# Mutations in a minibinder against a Flavobacteriales ribonuclease inhibitor

The target was a ribonuclease inhibitor from Flavobacteriales.

Target sequence: MSIKTIIIDGKNFSTLKTFYEEIDRVLTKDLDWKTGHNLDALNDIFRGGFGVTEYKEPIILIWKNISKSKNDLGIKATQRFYKIKICTDKYNISNVKHWKVKLKELFHKNGKTLFSIIVEIIKENEHIEFKFEN

Starting minibinder: NELLEKGIEYLAGLKDDDDDKEEARNKLKAMSLEALKEKVRDFVEDMHDVGQIDDEAAAKLKKKLAEIN

The two are predicted to dock like this:
Amino acid sequence: MSIKTIIIDGKNFSTLKTFYEEIDRVLTKDLDWKTGHNLDALNDIFRGGFGVTEYKEPIILIWKNISKSKNDLGIKATQRFYKIKICTDKYNISNVKHWKVKLKELFHKNGKTLFSIIVEIIKENEHIEFKFEN
Amino acid sequence: NELLEKGIEYLAGLKDDDDDKEEARNKLKAMSLEALKEKVRDFVEDMHDVGQIDDEAAAKLKKKLAEIN
Repeated sequence: MSIKTIIIDGKNFSTLKTFYEEIDRVLTKDLDWKTGHNLDALNDIFRGGFGVTEYKEPIILIWKNISKSKNDLGIKATQRFYKIKICTDKYNISNVKHWKVKLKELFHKNGKTLFSIIVEIIKENEHIEFKFEN
Repeated sequence: NELLEKGIEYLAGLKDDDDDKEEARNKLKAMSLEALKEKVRDFVEDMHDVGQIDDEAAAKLKKKLAEIN
């Protein structure tokens, strides 16, 4: 029985938005409905049960050109992400406080980048054999 | 203009301190219209890059921004 190999290629995306589009292309193509472009939906996609994988189906996931992605989804992209969340959630005091804490962590160089957050999401899905390539 | 005001609030909010935010807001409001439109275009692009708005919404906002006199 062969295990599916899924390739995420850092050459195909440069922003969080285009990263989600790469995920759509490789994991959820041919759905008659659209998944959300957010980190919670991303975890659901990796868990499977729709798109190209069954629920918790063992797969090999290869992230090609990982160094480019680490830079693209690094500190600057993460700062923009939190700053946008602060702006868009401005009437929800609890959410704004949360995003401001995350942004401060980045300014003090002890916060996680979007790249690190996404890698952690992948690794939390134990059915995925995750491999890096350059 | 609502788009310009939202852009000013976003850009000023990039500062950490409340006094710095007020200073940034005042500087943005003092810009020429064309300079302000360039800064607010950055706001639209940031929303687009993080996936807060889709391609259609981004295009509509950029067109609306360009049409401001």

All structures and binding outcomes here were predicted by computation, and none was measured.

## Candidate 1: D55Y

The starting design served as the reference, the best design so far. Its Asp55, in helix 4, formed a salt bridge with target Lys17 and lay near the like-charged target Glu21. D55Y was predicted to weaken binding and was dropped. The model could not place this binder reliably, but losing the bridge probably cost more than relieving the repulsion gained.

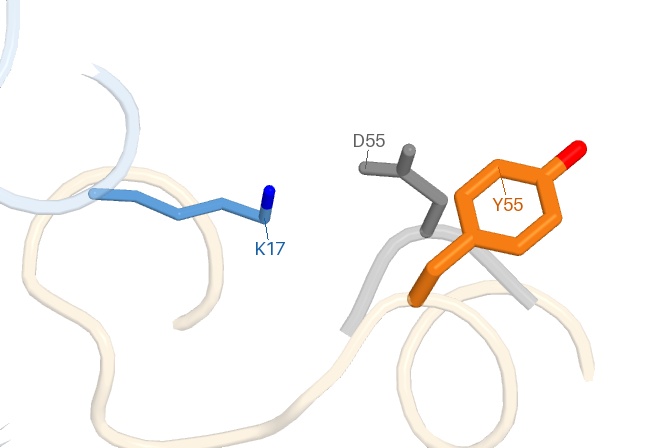
D55Y near target Lys17, with the old side chain in gray, the new one in orange and target residues in blue. The close-ups each come from a single predicted structure, whose polar contacts are dashed; a bond that most other predictions lack is treated as absent in the text.

## Candidate 2: F43A

Binder Phe43, in helix 3, rested against target Ile84 and Cys87. With F43A, computed binding went down, and the reference stood. The binding mode became uncertain, plausibly because a methyl group could not cover the nonpolar surface that the ring had buried.

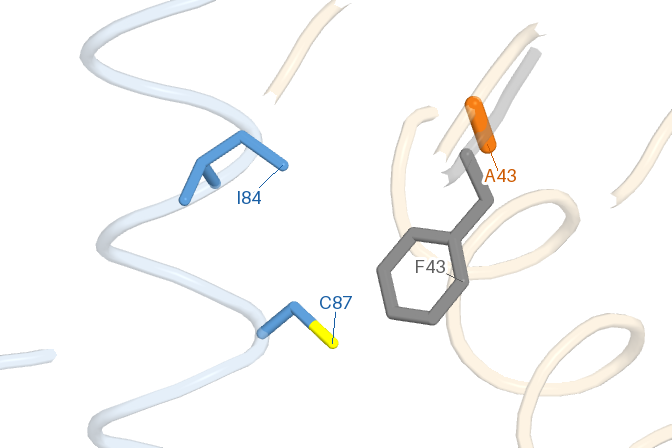
F43A with target Ile84 and Cys87, the variant laid onto the earlier design's pose.

## Candidate 3: D46E

D46E lengthened an acidic side chain in binder helix 3 that touched target Ile84. Predicted affinity fell sharply, and the mutation was discarded. No dependable complex emerged. Since the charge was unchanged, the extra length or flexibility may have been the problem.

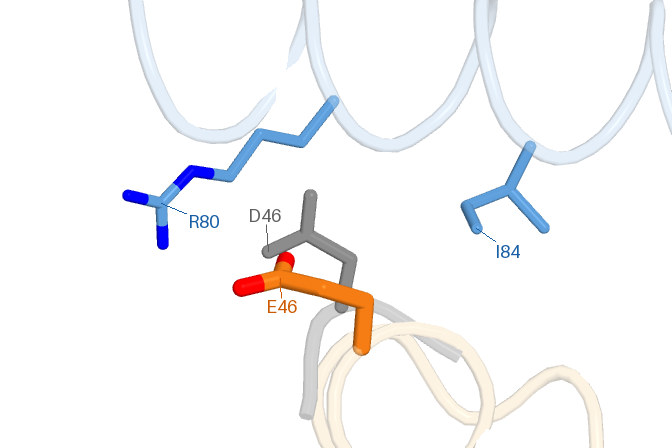
D46E beside target Arg80 and Ile84.

## Candidate 4: D46I

D46I gave the same Ile84-facing position a branched hydrocarbon side chain. Computed binding stayed about level, so the reference kept Asp46. The binder adopted a different pose, with Ile46 against target Ile86. The tie therefore did not show that isoleucine suited the original site.

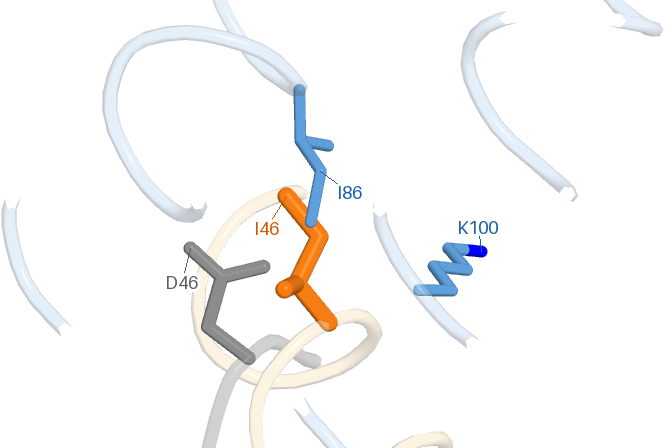
D46I with target Ile86 and Lys100, the old binder laid onto the new pose.

## Candidate 5: D46Y and V50E

Two helix 3 residues changed together: Asp46, which touched target Ile84, and Val50, which sat against target Phe81 and Ile84. The candidate was predicted to bind much worse and was set aside. Its placement was unreliable. A charge on that hydrophobic patch could have been costly, as could a bulky ring at 46, and the effects could not be separated.

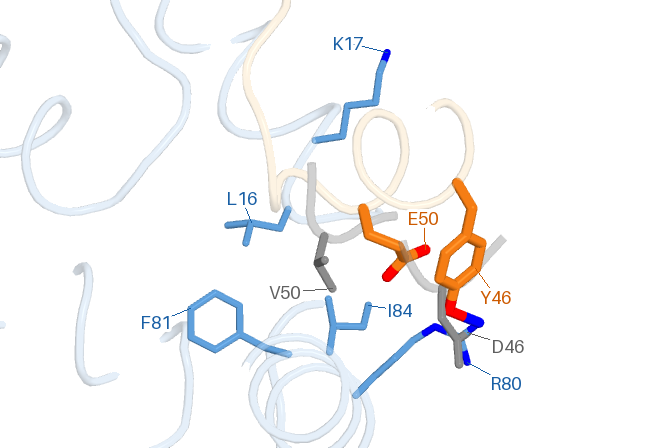
V50E and D46Y among target Leu16, Lys17, Arg80, Phe81 and Ile84.

## Candidate 6: D46Q

D46Q replaced the binder's aspartate beside target Ile84 with a longer, neutral amide. It was computed to be unfavorable and was not kept. Again the pose was uncertain. Glutamine and glutamate have similar reach, so their results together suggested that a longer polar side chain fitted poorly here, charged or not.

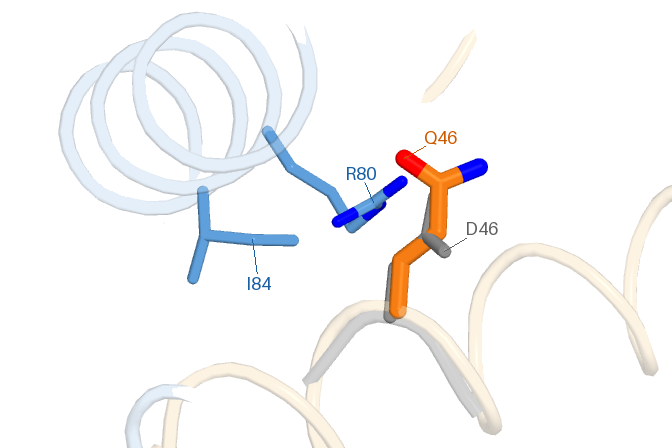
D46Q near target Arg80 and Ile84.

## Candidate 7: D46L and Q52H

This candidate altered Asp46, next to target Ile84, and Gln52, a binder loop residue lying on target Ile84 and Thr88. Computed binding went down steeply, leaving the reference in place. With no trustworthy pose, the contacts offered no explanation, and this pair alone could not show which mutation was responsible.

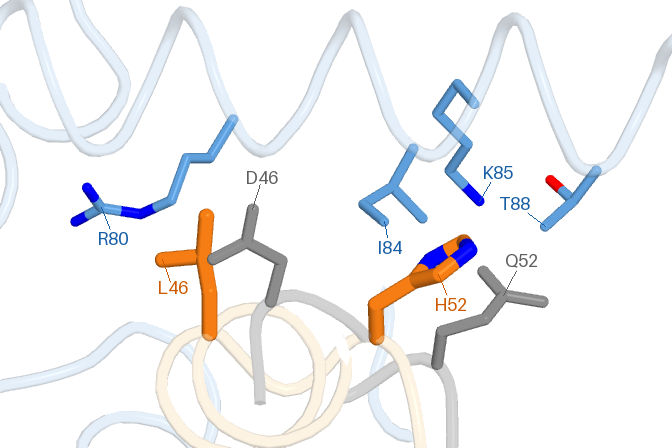
D46L and Q52H with target Arg80, Ile84, Lys85 and Thr88, the variant laid onto the earlier design's pose.

## Candidate 8: H48Q

Binder His48, in helix 3, leaned on target Lys17. H48Q left predicted affinity essentially unchanged and was not adopted. Gln48 still met Lys17, although binder Asp46 lost contact with Ile84. The imidazole ring seemed unnecessary for this contact.

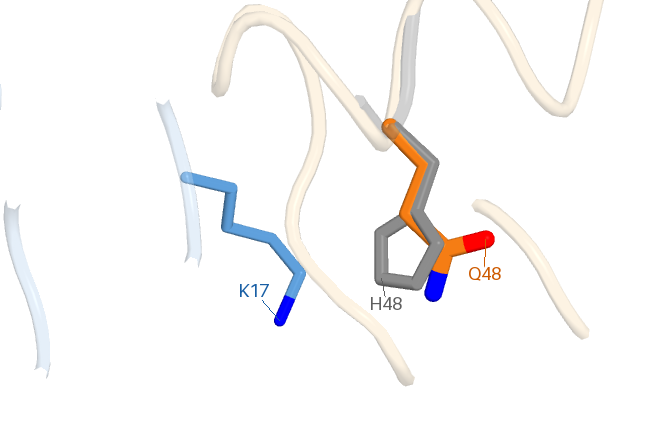
H48Q next to target Lys17.

## Candidate 9: M47I

M47I exchanged one hydrophobic residue for another at a helix 3 position in contact with target Ile84. It was predicted to weaken binding greatly, and Met47 stayed. The model found no convincing arrangement of the two chains. Methionine is slender and flexible, whereas isoleucine branches next to the backbone, so shape probably mattered as well as hydrophobicity.

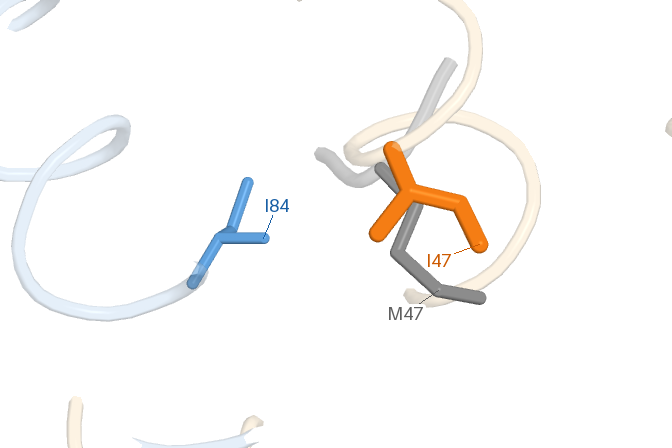
M47I beside target Ile84.

## Candidate 10: D49L and V50W

Binder Asp49, in helix 3, touched target Thr15 and made backbone-to-backbone hydrogen bonds with target Leu16 and Lys17. Its neighbor Val50 contacted target Phe81 and Ile84. Mutating both was computed to be highly unfavorable, and neither change was retained. The pose could not be trusted. Leucine can in principle make the same backbone bonds, but either it or the much larger tryptophan may have disturbed the close approach they require.

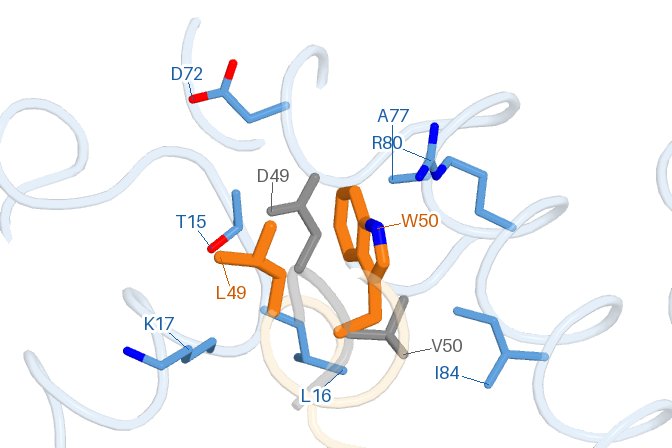
V50W and D49L among target Thr15, Leu16, Lys17, Asp72, Ala77, Arg80 and Ile84.

## Candidate 11: D46V and M47F

Binder Asp46 and Met47, both in contact with target Ile84, became valine and phenylalanine. Predicted affinity fell a long way, and the pair was rejected. No reliable complex was obtained. A rigid ring at 47 may have fitted poorly, as isoleucine apparently had, but the change at 46 could also have caused the drop.

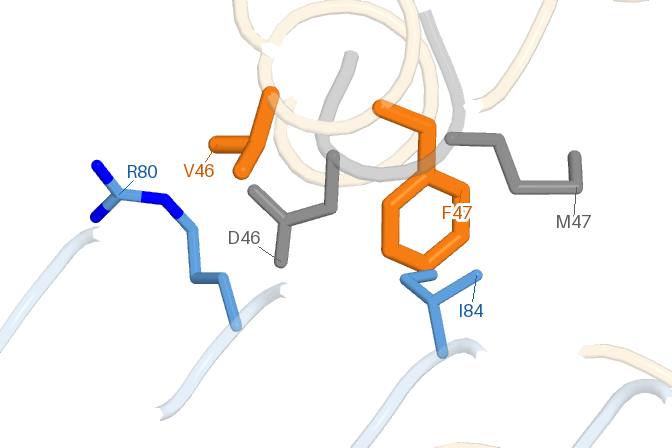
D46V and M47F with target Arg80 and Ile84, the variant laid onto the earlier design's pose.

## Candidate 12: H48K

H48K put a positive charge at the binder position that rested on target Lys17. The candidate was predicted to bind about as well as the reference, which remained the starting design. Lys48 kept the contact, and binder Asp55 was no longer close to target Glu21. With histidine, glutamine and lysine all tolerated, the contact probably depended little on charge.

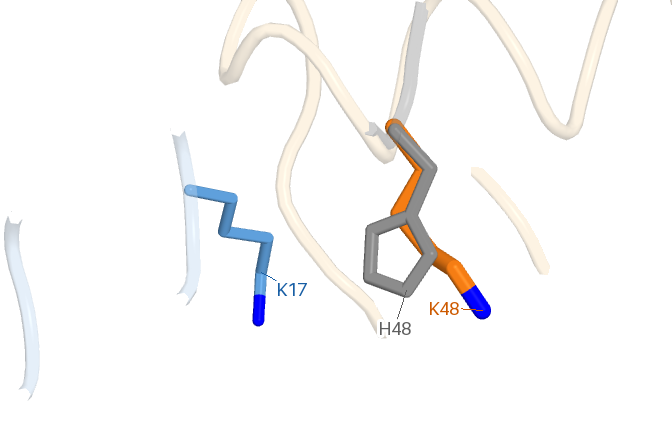
H48K next to target Lys17.

## Candidate 13: G13V

Gly13, in the loop after binder helix 1, had no consistent contact with the target. With G13V, computed binding went up markedly, and this candidate became the reference.

Val13 lay against target Cys87 and Lys90. Elsewhere, binder Lys15 gained a backbone hydrogen bond to target Lys100, while binder Asp49 formed a salt bridge with target Arg80 and Val50 also reached that arginine. Valine likely helped by adding nonpolar surface and restricting a flexible loop, which may have seated the whole binder better.

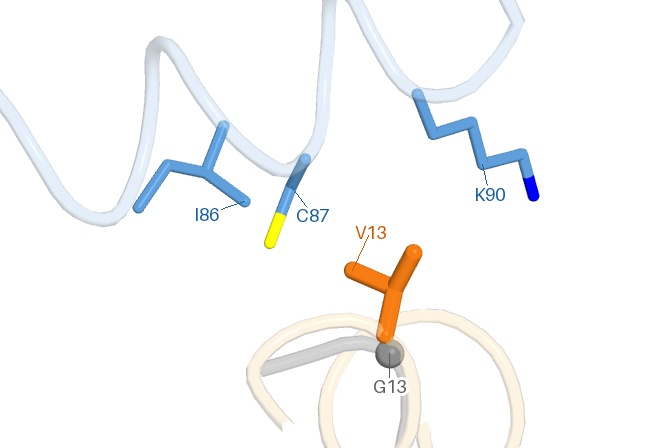
G13V with target Ile86, Cys87 and Lys90, the old binder laid onto the new pose.

## Candidate 14: K15P and K60E

In the new reference, the binder's loop residue Lys15 made the backbone hydrogen bond to target Lys100, while Lys60 in helix 4 had no lasting target contact. Together, K15P and K60E were predicted to strengthen binding, and both were carried forward.

Pro15 rested on target Phe107, and Glu60 stayed out of contact. The Lys100 bond disappeared, as did the binder-to-target contacts of Leu14 with Lys83, Asp46 with Ile84, and Asp49 with Arg80. Proline stiffens loops and fits well against aromatic rings, which could explain the gain. Glu60 might also have helped by making the binder more negative toward a lysine-rich surface.

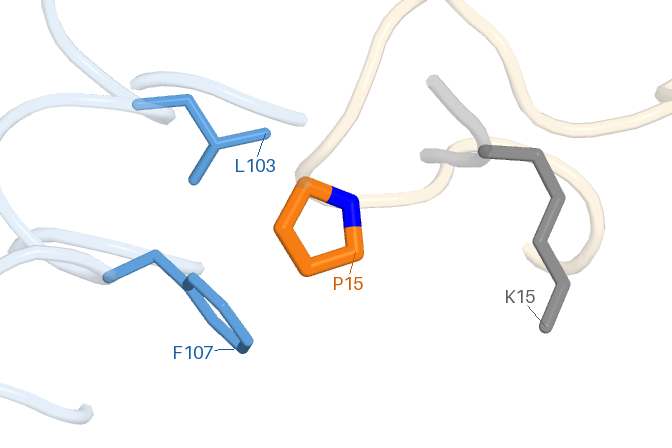
K15P with target Leu103 and Phe107, the old binder laid onto the new pose.

## Candidate 15: Q52H

Q52H was now tried alone, at the binder loop position touching target Ile84 and Thr88. Computed binding hardly moved, and Gln52 was kept. Histidine preserved both contacts. This pointed toward D46L as the cause of the fall in candidate 7, although the reference had changed in between.

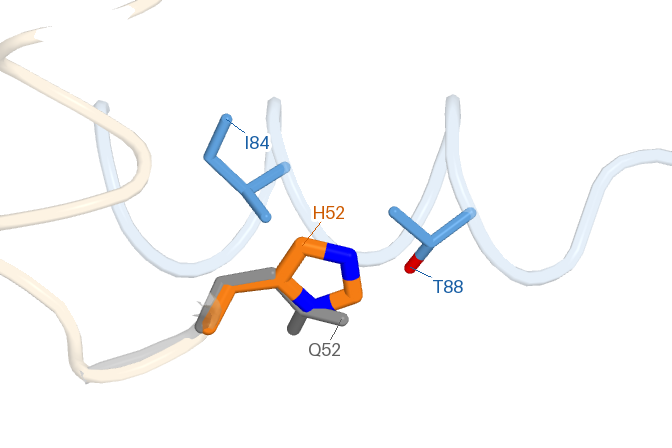
Q52H against target Ile84 and Thr88.

## Candidate 16: R25K and K64R

Neither Arg25 in binder helix 2 nor Lys64 in helix 4 engaged the target steadily. Swapping their identities was computed to be roughly neutral, so the reference held. The new residues also stayed off the interface, though a salt bridge from binder Glu9 to target Lys90 was lost. Preserving charge away from the interface presumably changed little.

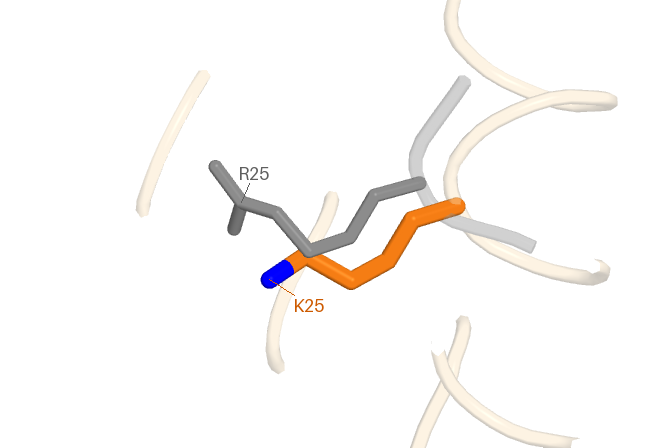
R25K, with no target residue close enough to be drawn.

## Candidate 17: A24V and F43Y

Binder Ala24, in helix 2, made no regular target contact, and Phe43 in this reference lay on target Ile84. Predicted affinity rose with A24V and F43Y, and the candidate became the reference.

Tyr43 kept the Ile84 contact, Val24 remained off the interface, and binder Gln52 lost touch with target Thr88. These contacts did not explain the gain, and neither mutation could be credited alone. Unlike alanine, tyrosine at least preserved the ring that appeared useful at 43.

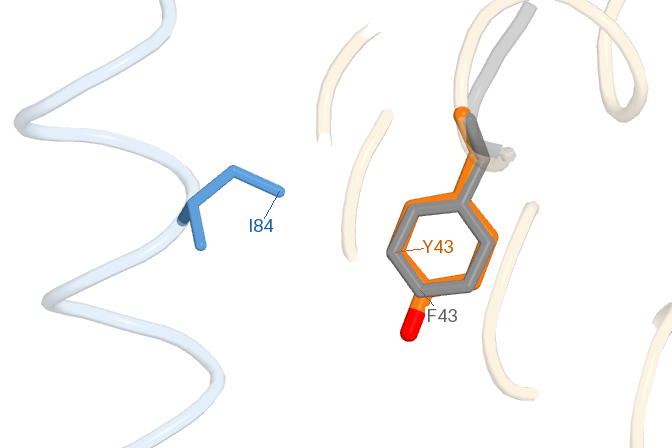
F43Y against target Ile84.

## Candidate 18: K6M and P15K

Lys6, in binder helix 1, had no persistent target contact, whereas Pro15 by now nestled against target Leu103, Lys104 and Phe107. The candidate with K6M and P15K was predicted to bind worse and was not taken forward.

Neither new residue held a target contact. Binder Leu14 and Asp46 regained their contacts with target Lys83 and Ile84, respectively, but the Glu9 salt bridge to target Lys90 broke. Losing the proline's packing was the likeliest cause, consistent with candidate 14, though both comparisons included a second mutation.

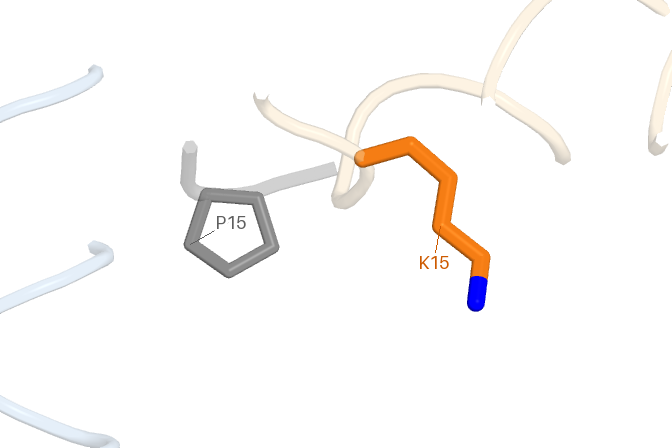
P15K, with the old binder laid onto the new pose and no target residue near enough to be drawn.

## The resulting design

Candidate 17 was the best overall, carrying G13V, K15P, A24V, F43Y and K60E. It was predicted to bind much better than the starting design, and its interface was modelled with confidence.

Final minibinder: NELLEKGIEYLAVLPDDDDDKEEVRNKLKAMSLEALKEKVRDYVEDMHDVGQIDDEAAAELKKKLAEIN

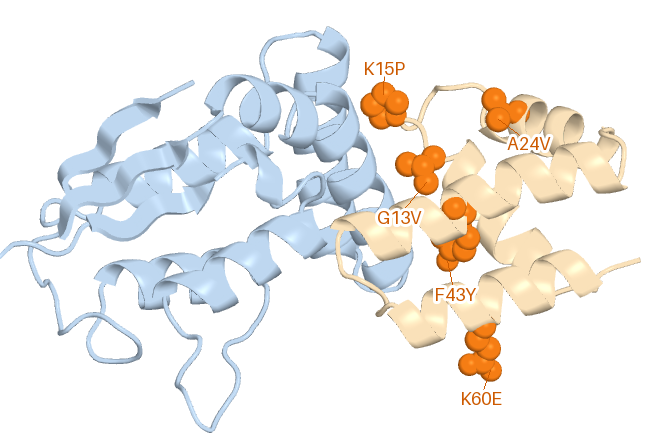
The whole final complex, with the target in pale blue, the binder in pale orange and side chains that differ from the start as orange spheres.

## What the predictions favored against this target

The predictions favored a largely hydrophobic cover for target Ile84, supplied by binder Tyr10, Tyr43, Met47 and Val50, with Gln52 alongside. They preferred an aromatic ring at 43 and flexible methionine at 47. Val50 also reached target Arg80 and Phe81, and its charged and bulky replacements both fared badly, though each was tested with another mutation.

In the loop after helix 1, they favored compact nonpolar residues that restrict the backbone. Val13, which ended up against target Lys83 and Ile86, gave the only gain traceable to a single mutation. Pro15, on target Leu103, Lys104 and Phe107, had support from paired mutations.

Around these patches, the favored design met the target's positive charges with acids. Binder Glu9 paired with Lys90, Asp16 with Lys104, Asp17 with Lys100, Asp46 with Arg80, and Asp55 with Lys17, although only 46 and 55 were probed. Binder Asp49 held the backbone of target Leu16 and Lys17. Positions 48 and 52 accepted the other polar residues tried without a predicted gain.

The predictions argued against trimming the ring at 43, putting isoleucine at 47, trading the acid at 55 for tyrosine, or placing a longer polar side chain at 46, where nothing tried improved on aspartate.